Substitutions in a minibinder against a Methylobacterium DNA-binding protein

A tryptophan on a helix, preceded by an arginine, is the landmark of this site on a DNA-binding protein from an unclassified Methylobacterium. A second tryptophan, a tyrosine and several more arginines lie around it. The binder is a helical minibinder of 92 residues. All structures and effects described here come from computation and not from experiment.

The target sequence, possibly a single domain of the protein, is: MSDTENWLNSAEVRGRYRISAATLNRWDRDEALEFPAPMVINRRKLYPFSKLLTWERSQASAARRRATA

The starting binder is: SLSPEDQETLFIFTVIAAVMRKEIQEYKKKPGVSKEDIKRLEELLAMANKGIAAMKDNPEEAKKDILKIEKENDEIIDRIVAKLDALAAANQ

Here is the predicted structure of the unmutated complex.
């Protein structure tokens, strides 16, 4: 695995989660979701992949806690 | 057992279901949100969890079901957000 951060653009993020552009914009703005903030360069949003993976694990962990009852 | 691609897809679906649950709790608290819309979102979450559980037995059908569930969920959320925006505009 590379030591450098991998960056995903908005289309790649939407494809990963199978969501619409409206939904991604909503996730970016919803503080309760704590979705990783993108870096904006030349009007393009770039999302750090390592933080996406960390966030995903956090969400899966919450779901698992409900399932283990 | 599931292929590596299907295992990743299953994982992503559990993330999506967790987000759906959080959004339901968030919007339940907001005044002006339709109880019928919340009830439908809760039904969609239950269906999504059933589809997730079905991934090991019938992954292609489960994936199709979950994608349809996501589409309806997105349409309802868009309607809720539009209503909340309208209420905010009416206040100032």

At the outset, the binder's first helix lays Phe11, Ile12, Val15, Ile16 and Val19 against a target surface that includes Tyr17, Trp27, Leu33 and Trp55. Its third helix offers Asp74 and Asp78 to target Arg26. Each trial makes substitutions in the best binder so far, called the incumbent, and is judged against it.

Trial 1 changes valine 19 to alanine and aspartate 78 to glutamine. Binding-wise, the variant is predicted to be severely impaired. Binder Val19 rests on target Trp27, Leu33 and Trp55, and binder Asp78 pairs with target Arg26; the variant cannot be placed reliably, so its contacts are unknown. Alanine may leave a hydrophobic hollow unfilled, though the two effects cannot be separated.

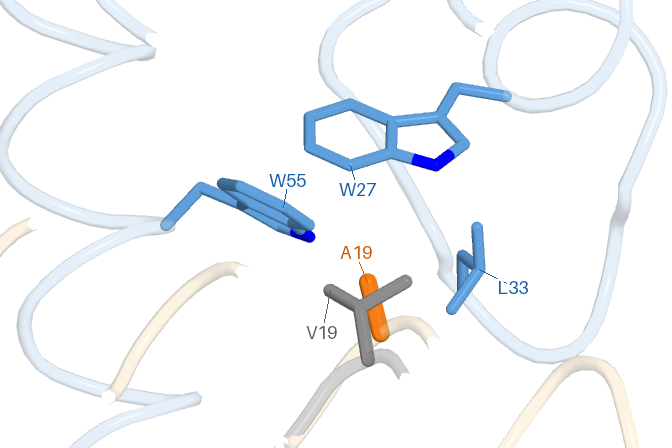
Valine 19 to alanine near target Trp27, Leu33 and Trp55, with the old side chain gray, the new one orange and target residues blue. Throughout, dashed lines are the polar contacts of just the one model drawn; the text follows the consensus of the predictions, so the two can differ.

Trial 2 changes isoleucine 12 to tryptophan, and the computed verdict is much worsened binding. The isoleucine lies against target Arg16 and Tyr17, whereas no trustworthy complex emerges with tryptophan. The indole is plausibly too bulky for this spot.

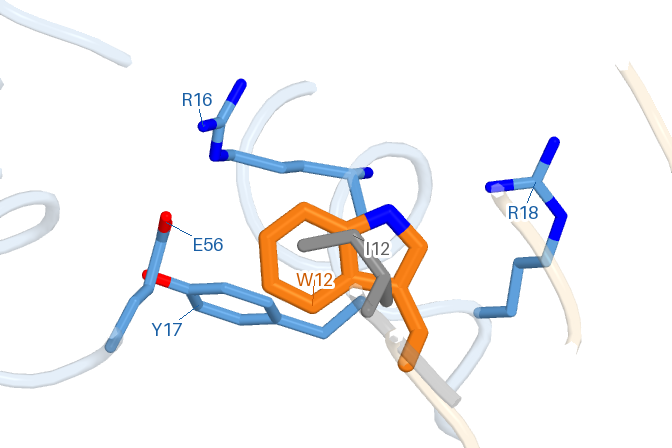
Isoleucine 12 to tryptophan, with target Arg16, Tyr17, Arg18 and Glu56.

Trial 3 changes isoleucine 16 to asparagine. Carrying it, the binder forms a predicted interaction far stronger than the incumbent's. Hydrophobic contact with target Tyr17 and Trp27 gives way to a hydrogen bond with the backbone of Tyr17. With a backbone group within reach, this position appears to suit a polar side chain despite its aromatic neighbors. The variant becomes the incumbent.

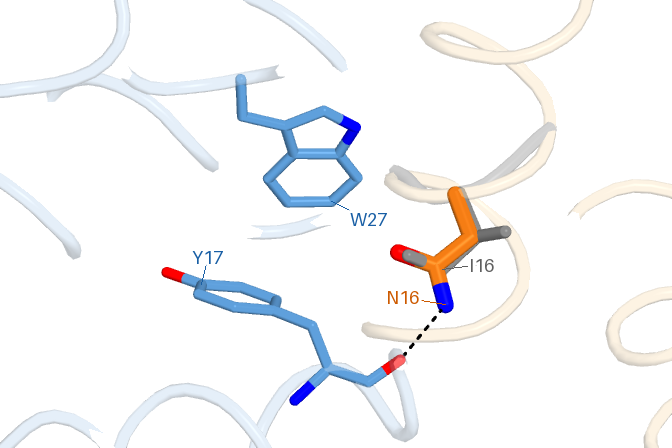
Isoleucine 16 to asparagine, with target Tyr17 and Trp27.

Trial 4 changes arginine 21 to tyrosine, aspartate 78 to asparagine and aspartate 85 to glutamate. Relative to the incumbent, modelled binding improves. Tyrosine keeps the contact with target Arg66 without setting two positive charges together. Binder Asp78, which only grazes the target in the incumbent, becomes an asparagine hydrogen-bonded to target Arg26, and Glu85 just reaches target Arg29. Binder Phe11 loses target Ala60. No substitution can be credited alone, and all three are carried forward.

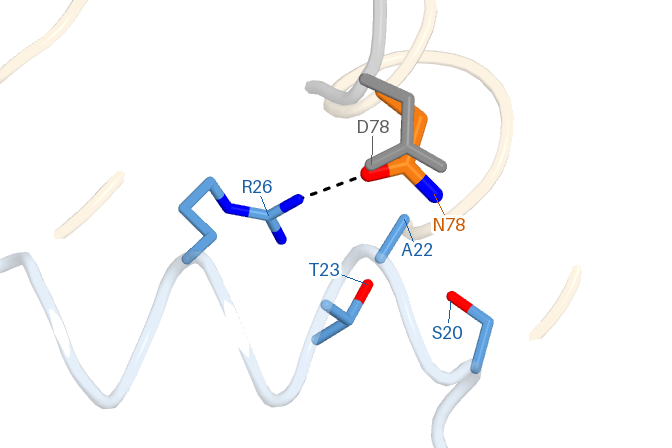
Aspartate 78 to asparagine, with target Ser20, Ala22, Thr23 and Arg26.

Trial 5 changes isoleucine 12 to arginine and phenylalanine 13 to serine, and the predicted result is a loss in binding. The new arginine retains the isoleucine's contacts and pairs with target Glu56, but brings positive charge close to target Arg16, whose salt bridge with binder Glu8 disappears. Serine hydrogen-bonds to target Arg18 where the ring had rested. Repulsion and lost packing may outweigh the new polar contacts.

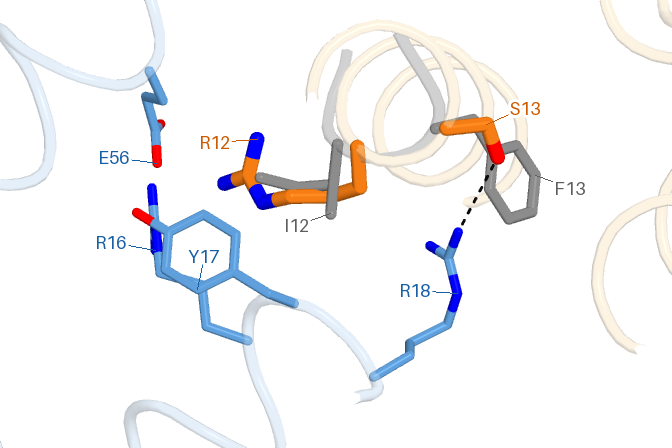
Isoleucine 12 to arginine and phenylalanine 13 to serine, with target Arg16, Tyr17, Arg18 and Glu56.

Trial 6 changes glutamate 8 to tyrosine, phenylalanine 13 to aspartate and tyrosine 21 to aspartate. The variant's expected binding is impaired. Tyr8 trades a salt bridge with target Arg16 for a hydrogen bond and packing, while the aspartates replace ring contacts with salt bridges to target Arg18 and Arg66. Binder Phe11 and Ile12 lose target Arg57 and Arg16, respectively. Exposed ion pairs compete with water and may not repay the packing surrendered.

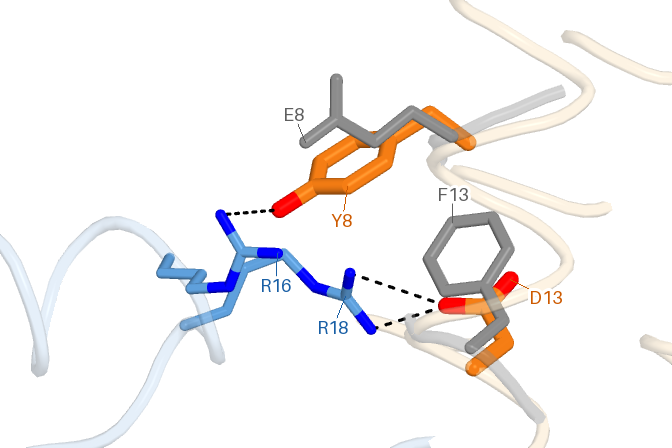
Glutamate 8 to tyrosine and phenylalanine 13 to aspartate, with target Arg16 and Arg18.

Trial 7 changes valine 15 to histidine and alanine 18 to tryptophan. By prediction, binding is greatly worsened. Binder Val15 fits against target Trp55, Glu56 and Gln59, and binder Ala18 also touches Gln59. The variant has no dependable binding mode, perhaps because one or both rings crowd closely apposed helices.

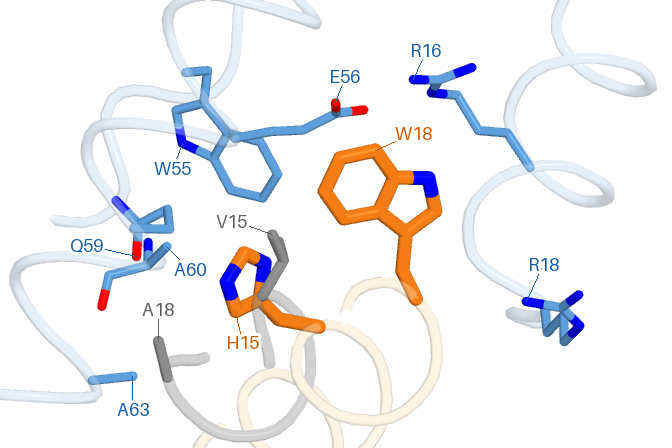
Valine 15 to histidine and alanine 18 to tryptophan, with target Arg16, Arg18, Trp55, Glu56, Gln59, Ala60 and Ala63.

Trial 8 changes isoleucine 77 to valine, giving a modelled interaction that roughly matches the incumbent's. Both side chains lean on target Arg26, and binder Asn78 adds a hydrogen bond to target Thr23. The extra carbon seems dispensable, but the incumbent stays.

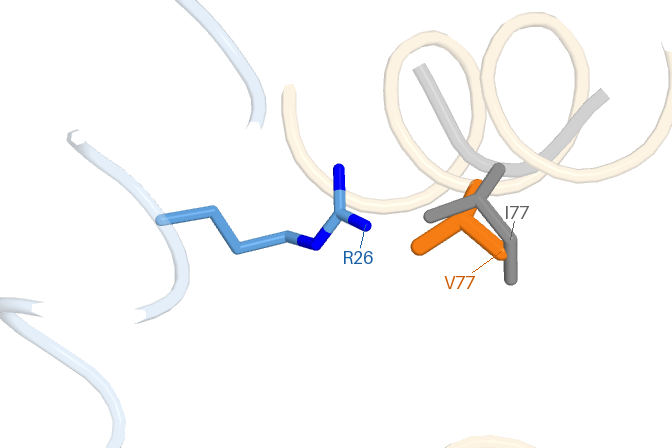
Isoleucine 77 to valine, with target Arg26.

Trial 9 changes valine 15 to proline and aspartate 74 to threonine. Computed binding deteriorates sharply. In the incumbent, Asp74 hydrogen-bonds to target Ser20 and Thr23 and pairs with target Arg26, while Val15 meets the target's Trp55 helix. The variant's placement is too uncertain to read. Proline tends to disrupt helices and threonine lacks the charge, so either could be responsible.

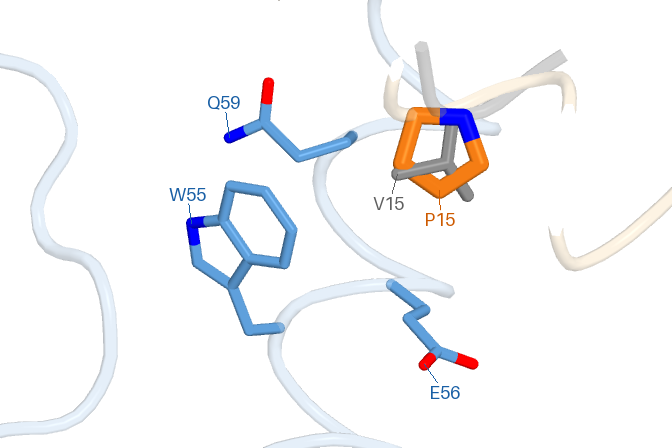
Valine 15 to proline, with target Trp55, Glu56 and Gln59.

Trial 10 changes glutamate 70 to arginine, and the prediction is essentially no change in binding. A salt bridge to target Arg18 gives way to glancing contact with Arg18 and Ile19, and binder Phe11 loses target Arg57. Since even charge reversal is tolerated, this bridge probably contributes little. The substitution is not retained.

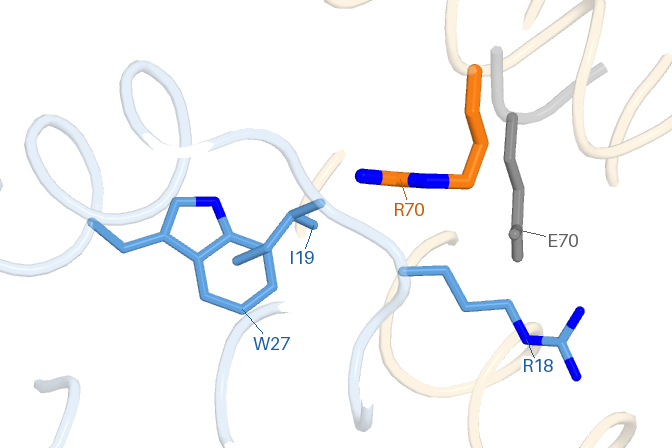
Glutamate 70 to arginine, with target Arg18, Ile19 and Trp27.

Trial 11 changes valine 19 to glutamine and glutamate 26 to arginine. The variant is computed to be heavily impaired in binding. Glutamine still touches both target tryptophans and hydrogen-bonds to target Gln59, but loses target Leu33, and binder Val15 loses Gln59. The arginine turns a like-charge approach to target Asp30 into a salt bridge. As that looks favorable, suspicion falls on the amide in a hydrophobic hollow, though it is not tested alone.

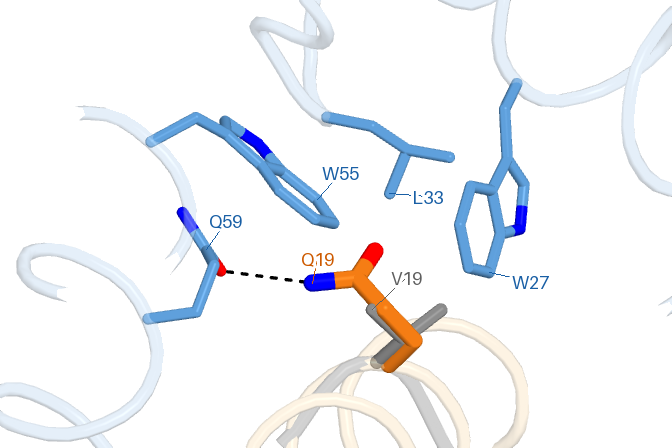
Valine 19 to glutamine, with target Trp27, Leu33, Trp55 and Gln59.

Trial 12 changes phenylalanine 11 to aspartate, valine 19 to phenylalanine and glutamate 26 to aspartate. The modelled verdict is far worse binding. The binder shifts: position 11 leaves target Glu56 and Arg57 for Ala60 and a salt bridge with Arg64, and Phe19 meets target Thr23 and Trp27 but neither Leu33 nor Trp55. Binder Asp26 has no lasting contact, and binder Ala18, Tyr21 and Lys22 lose packing. An oversized ring at 19 could contribute to the displacement, as could the new charge at 11.

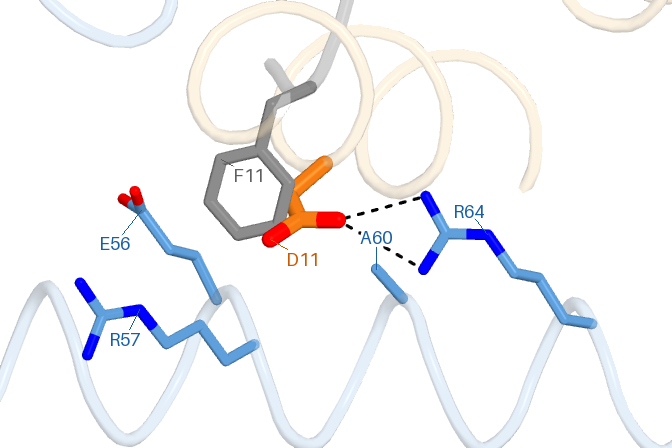
Phenylalanine 11 to aspartate, with target Glu56, Arg57, Ala60 and Arg64.

Trial 13 changes asparagine 78 to leucine, and the predicted interaction is about as strong as the incumbent's. Leucine gives up the hydrogen bond to target Arg26 and merely brushes it, along with target Ala22 and Thr23. That bond therefore seems inessential. The incumbent keeps its asparagine.

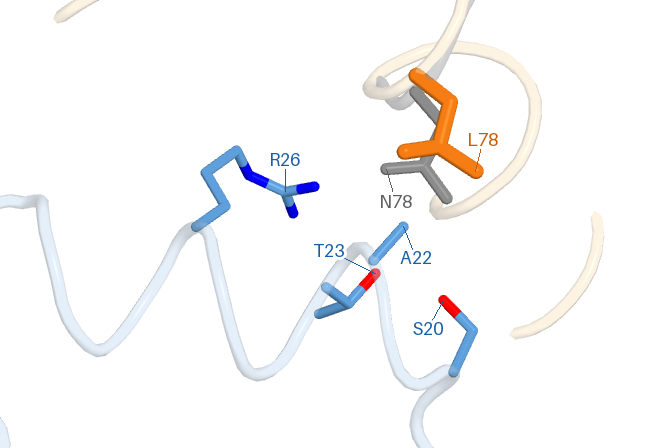
Asparagine 78 to leucine, with target Ser20, Ala22, Thr23 and Arg26.

Trial 14 changes phenylalanine 11 to leucine, asparagine 16 to serine and lysine 22 to methionine. Expected binding persists nearly unchanged. Leucine and serine hardly touch the target, and the bond to the target's Tyr17 backbone is gone. Methionine forfeits a hydrogen bond to target Gln59 but adds target Ala32 to its contact with Leu33. Binder Glu23 and Ile77 disengage from target Arg26. These contacts do not readily explain the even outcome, and nothing is carried forward.

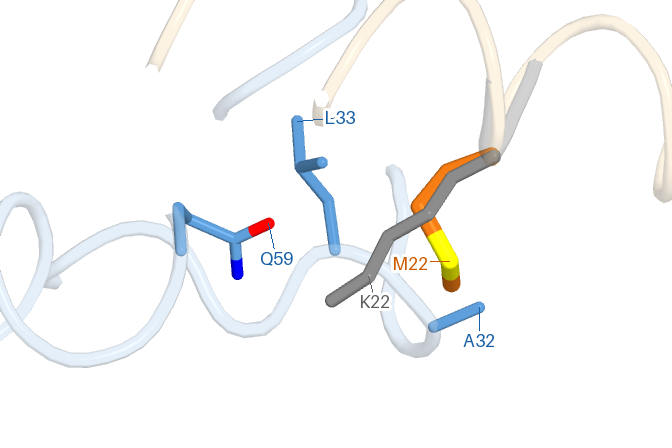
Lysine 22 to methionine, with target Ala32, Leu33 and Gln59.

Trial 15 changes asparagine 16 to arginine and glutamate 70 to threonine, for a predicted gain in binding. The arginine exchanges the backbone hydrogen bond for packing on target Trp27, possibly helped by the attraction between a cation and an aromatic ring. Threonine abandons the bridge to target Arg18, which now hydrogen-bonds to binder Thr9. Binder Asn78 replaces Asp74 in hydrogen-bonding to target Thr23, and binder Lys22 leaves target Leu33. Neither substitution is isolated, and both enter the incumbent.

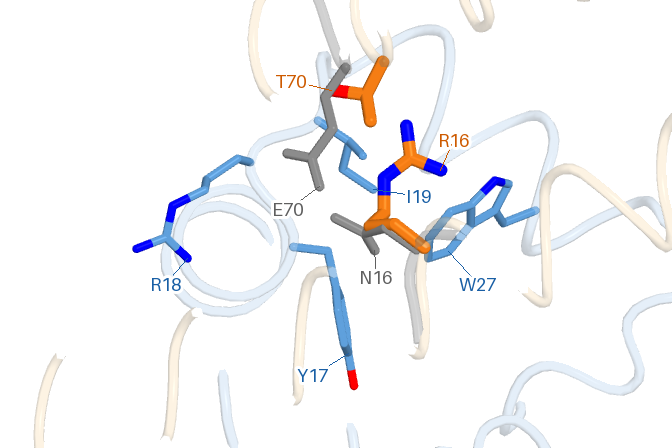
Asparagine 16 to arginine and glutamate 70 to threonine, with target Tyr17, Arg18, Ile19 and Trp27.

Trial 16 changes valine 15 to tyrosine. In the model, binding is impaired. Tyrosine keeps target Glu56 and Gln59 but misses Trp55, and binder Phe11 loses target Glu56. In keeping with the histidine and proline variants, the space appears to suit a compact aliphatic side chain better than a ring.

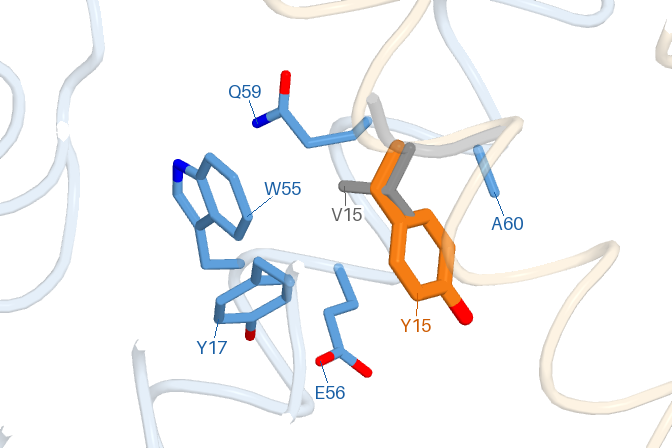
Valine 15 to tyrosine, with target Tyr17, Trp55, Glu56, Gln59 and Ala60.

Trial 17 changes isoleucine 12 to tyrosine and tyrosine 27 to lysine, and the computed verdict is worsened binding. Binder Tyr12 adds a hydrogen bond to target Arg16 and contact with target Arg18, while binder Lys27 converts a hydrogen bond with target Asp30 into a salt bridge. However, binder Glu8 and Leu67 lose target Arg16 and Arg18, respectively. As with arginine and tryptophan, a larger residue at 12 may disturb the surrounding fit, although the lysine could share the blame.

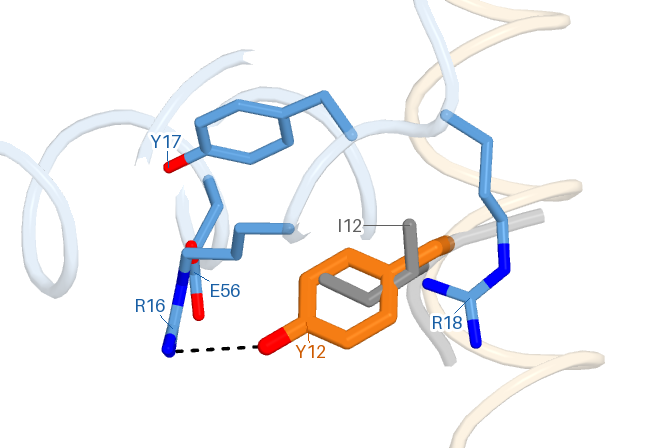
Isoleucine 12 to tyrosine, with target Arg16, Tyr17, Arg18 and Glu56.

Trial 18 changes glutamate 8 to aspartate and tyrosine 21 to phenylalanine. The resulting interaction is predicted to be on a par with the incumbent's. The shorter acid no longer holds target Arg16, binder Thr9 loses target Arg18, and phenylalanine rests on target Arg66 as tyrosine does. Neither the hydroxyl nor the Glu8 bridge seems essential, so loss of that bridge alone is unlikely to explain earlier declines. The incumbent stands.

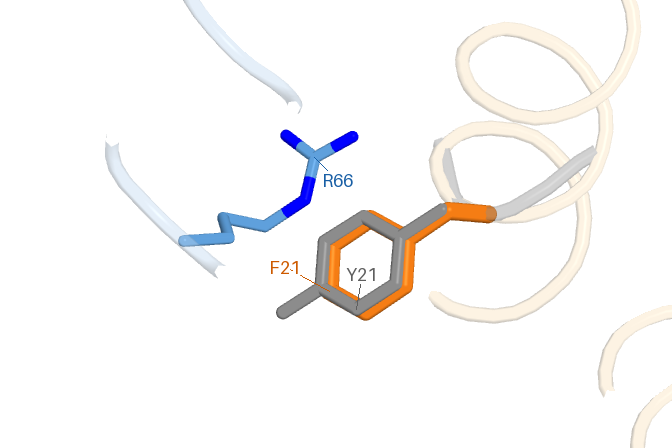
Tyrosine 21 to phenylalanine, with target Arg66.

Trial 19 changes arginine 16 to methionine, glutamate 26 to leucine and glutamate 85 to aspartate. Against the incumbent, predicted binding deteriorates. Methionine settles on target Tyr17 instead of Trp27. Leucine removes the like-charge approach to target Asp30 and touches target Ala32, and aspartate preserves the salt bridge that Glu85 now makes with target Arg29. The result fits a preference for polar residues at binder position 16, without proving it.

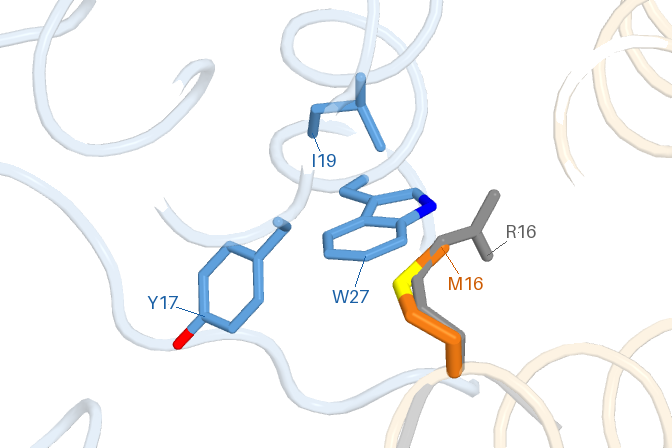
Arginine 16 to methionine, with target Tyr17, Ile19 and Trp27.

The best design is thus the one from trial 15, carrying Arg16, Tyr21, Thr70, Asn78 and Glu85. Its interface is modelled with confidence, and its predicted binding is far better than that of the starting binder.

Its sequence is: SLSPEDQETLFIFTVRAAVMYKEIQEYKKKPGVSKEDIKRLEELLAMANKGIAAMKDNPEEAKKDILKITKENDEIINRIVAKLEALAAANQ

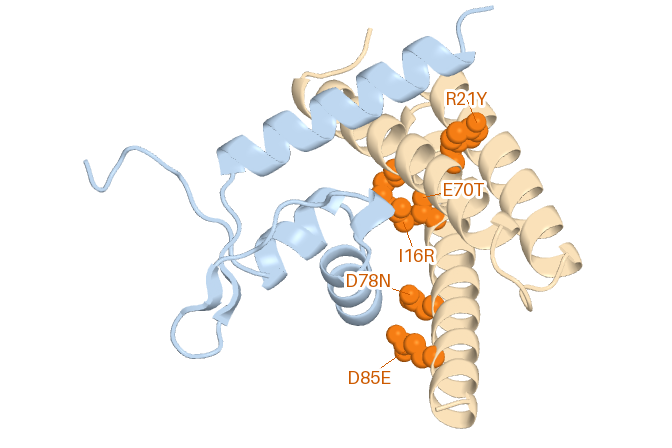
The final complex, with the target pale blue, the binder pale orange and side chains that differ from the start as orange spheres.

The predictions favor a first helix with compact aliphatic side chains at its center: Ile12 against target Arg16 and Tyr17, Val15 against target Trp55, Glu56 and Gln59, and Val19 among target Trp27, Leu33 and Trp55. Every variant altering one of these fares worse, although only positions 12 and 15 are tested singly. Binder position 16 favors a polar residue, such as asparagine reaching the target's Tyr17 backbone or arginine lying on target Trp27.

Around this center, the favored designs place an aromatic ring at binder position 21 against target Arg66, keep Ala18 small, and retain Asp74 opposite target Arg26, though none of these choices is tested alone. Binder positions 70, 77 and 78 tolerate the alternatives tried singly. The predictions argue against bulky or charged residues at 12, rings at 15, and resizing or adding polarity at 19. They also discourage trading close packing for surface salt bridges, since new ion pairs repeatedly accompany weaker computed binding on this arginine-rich target.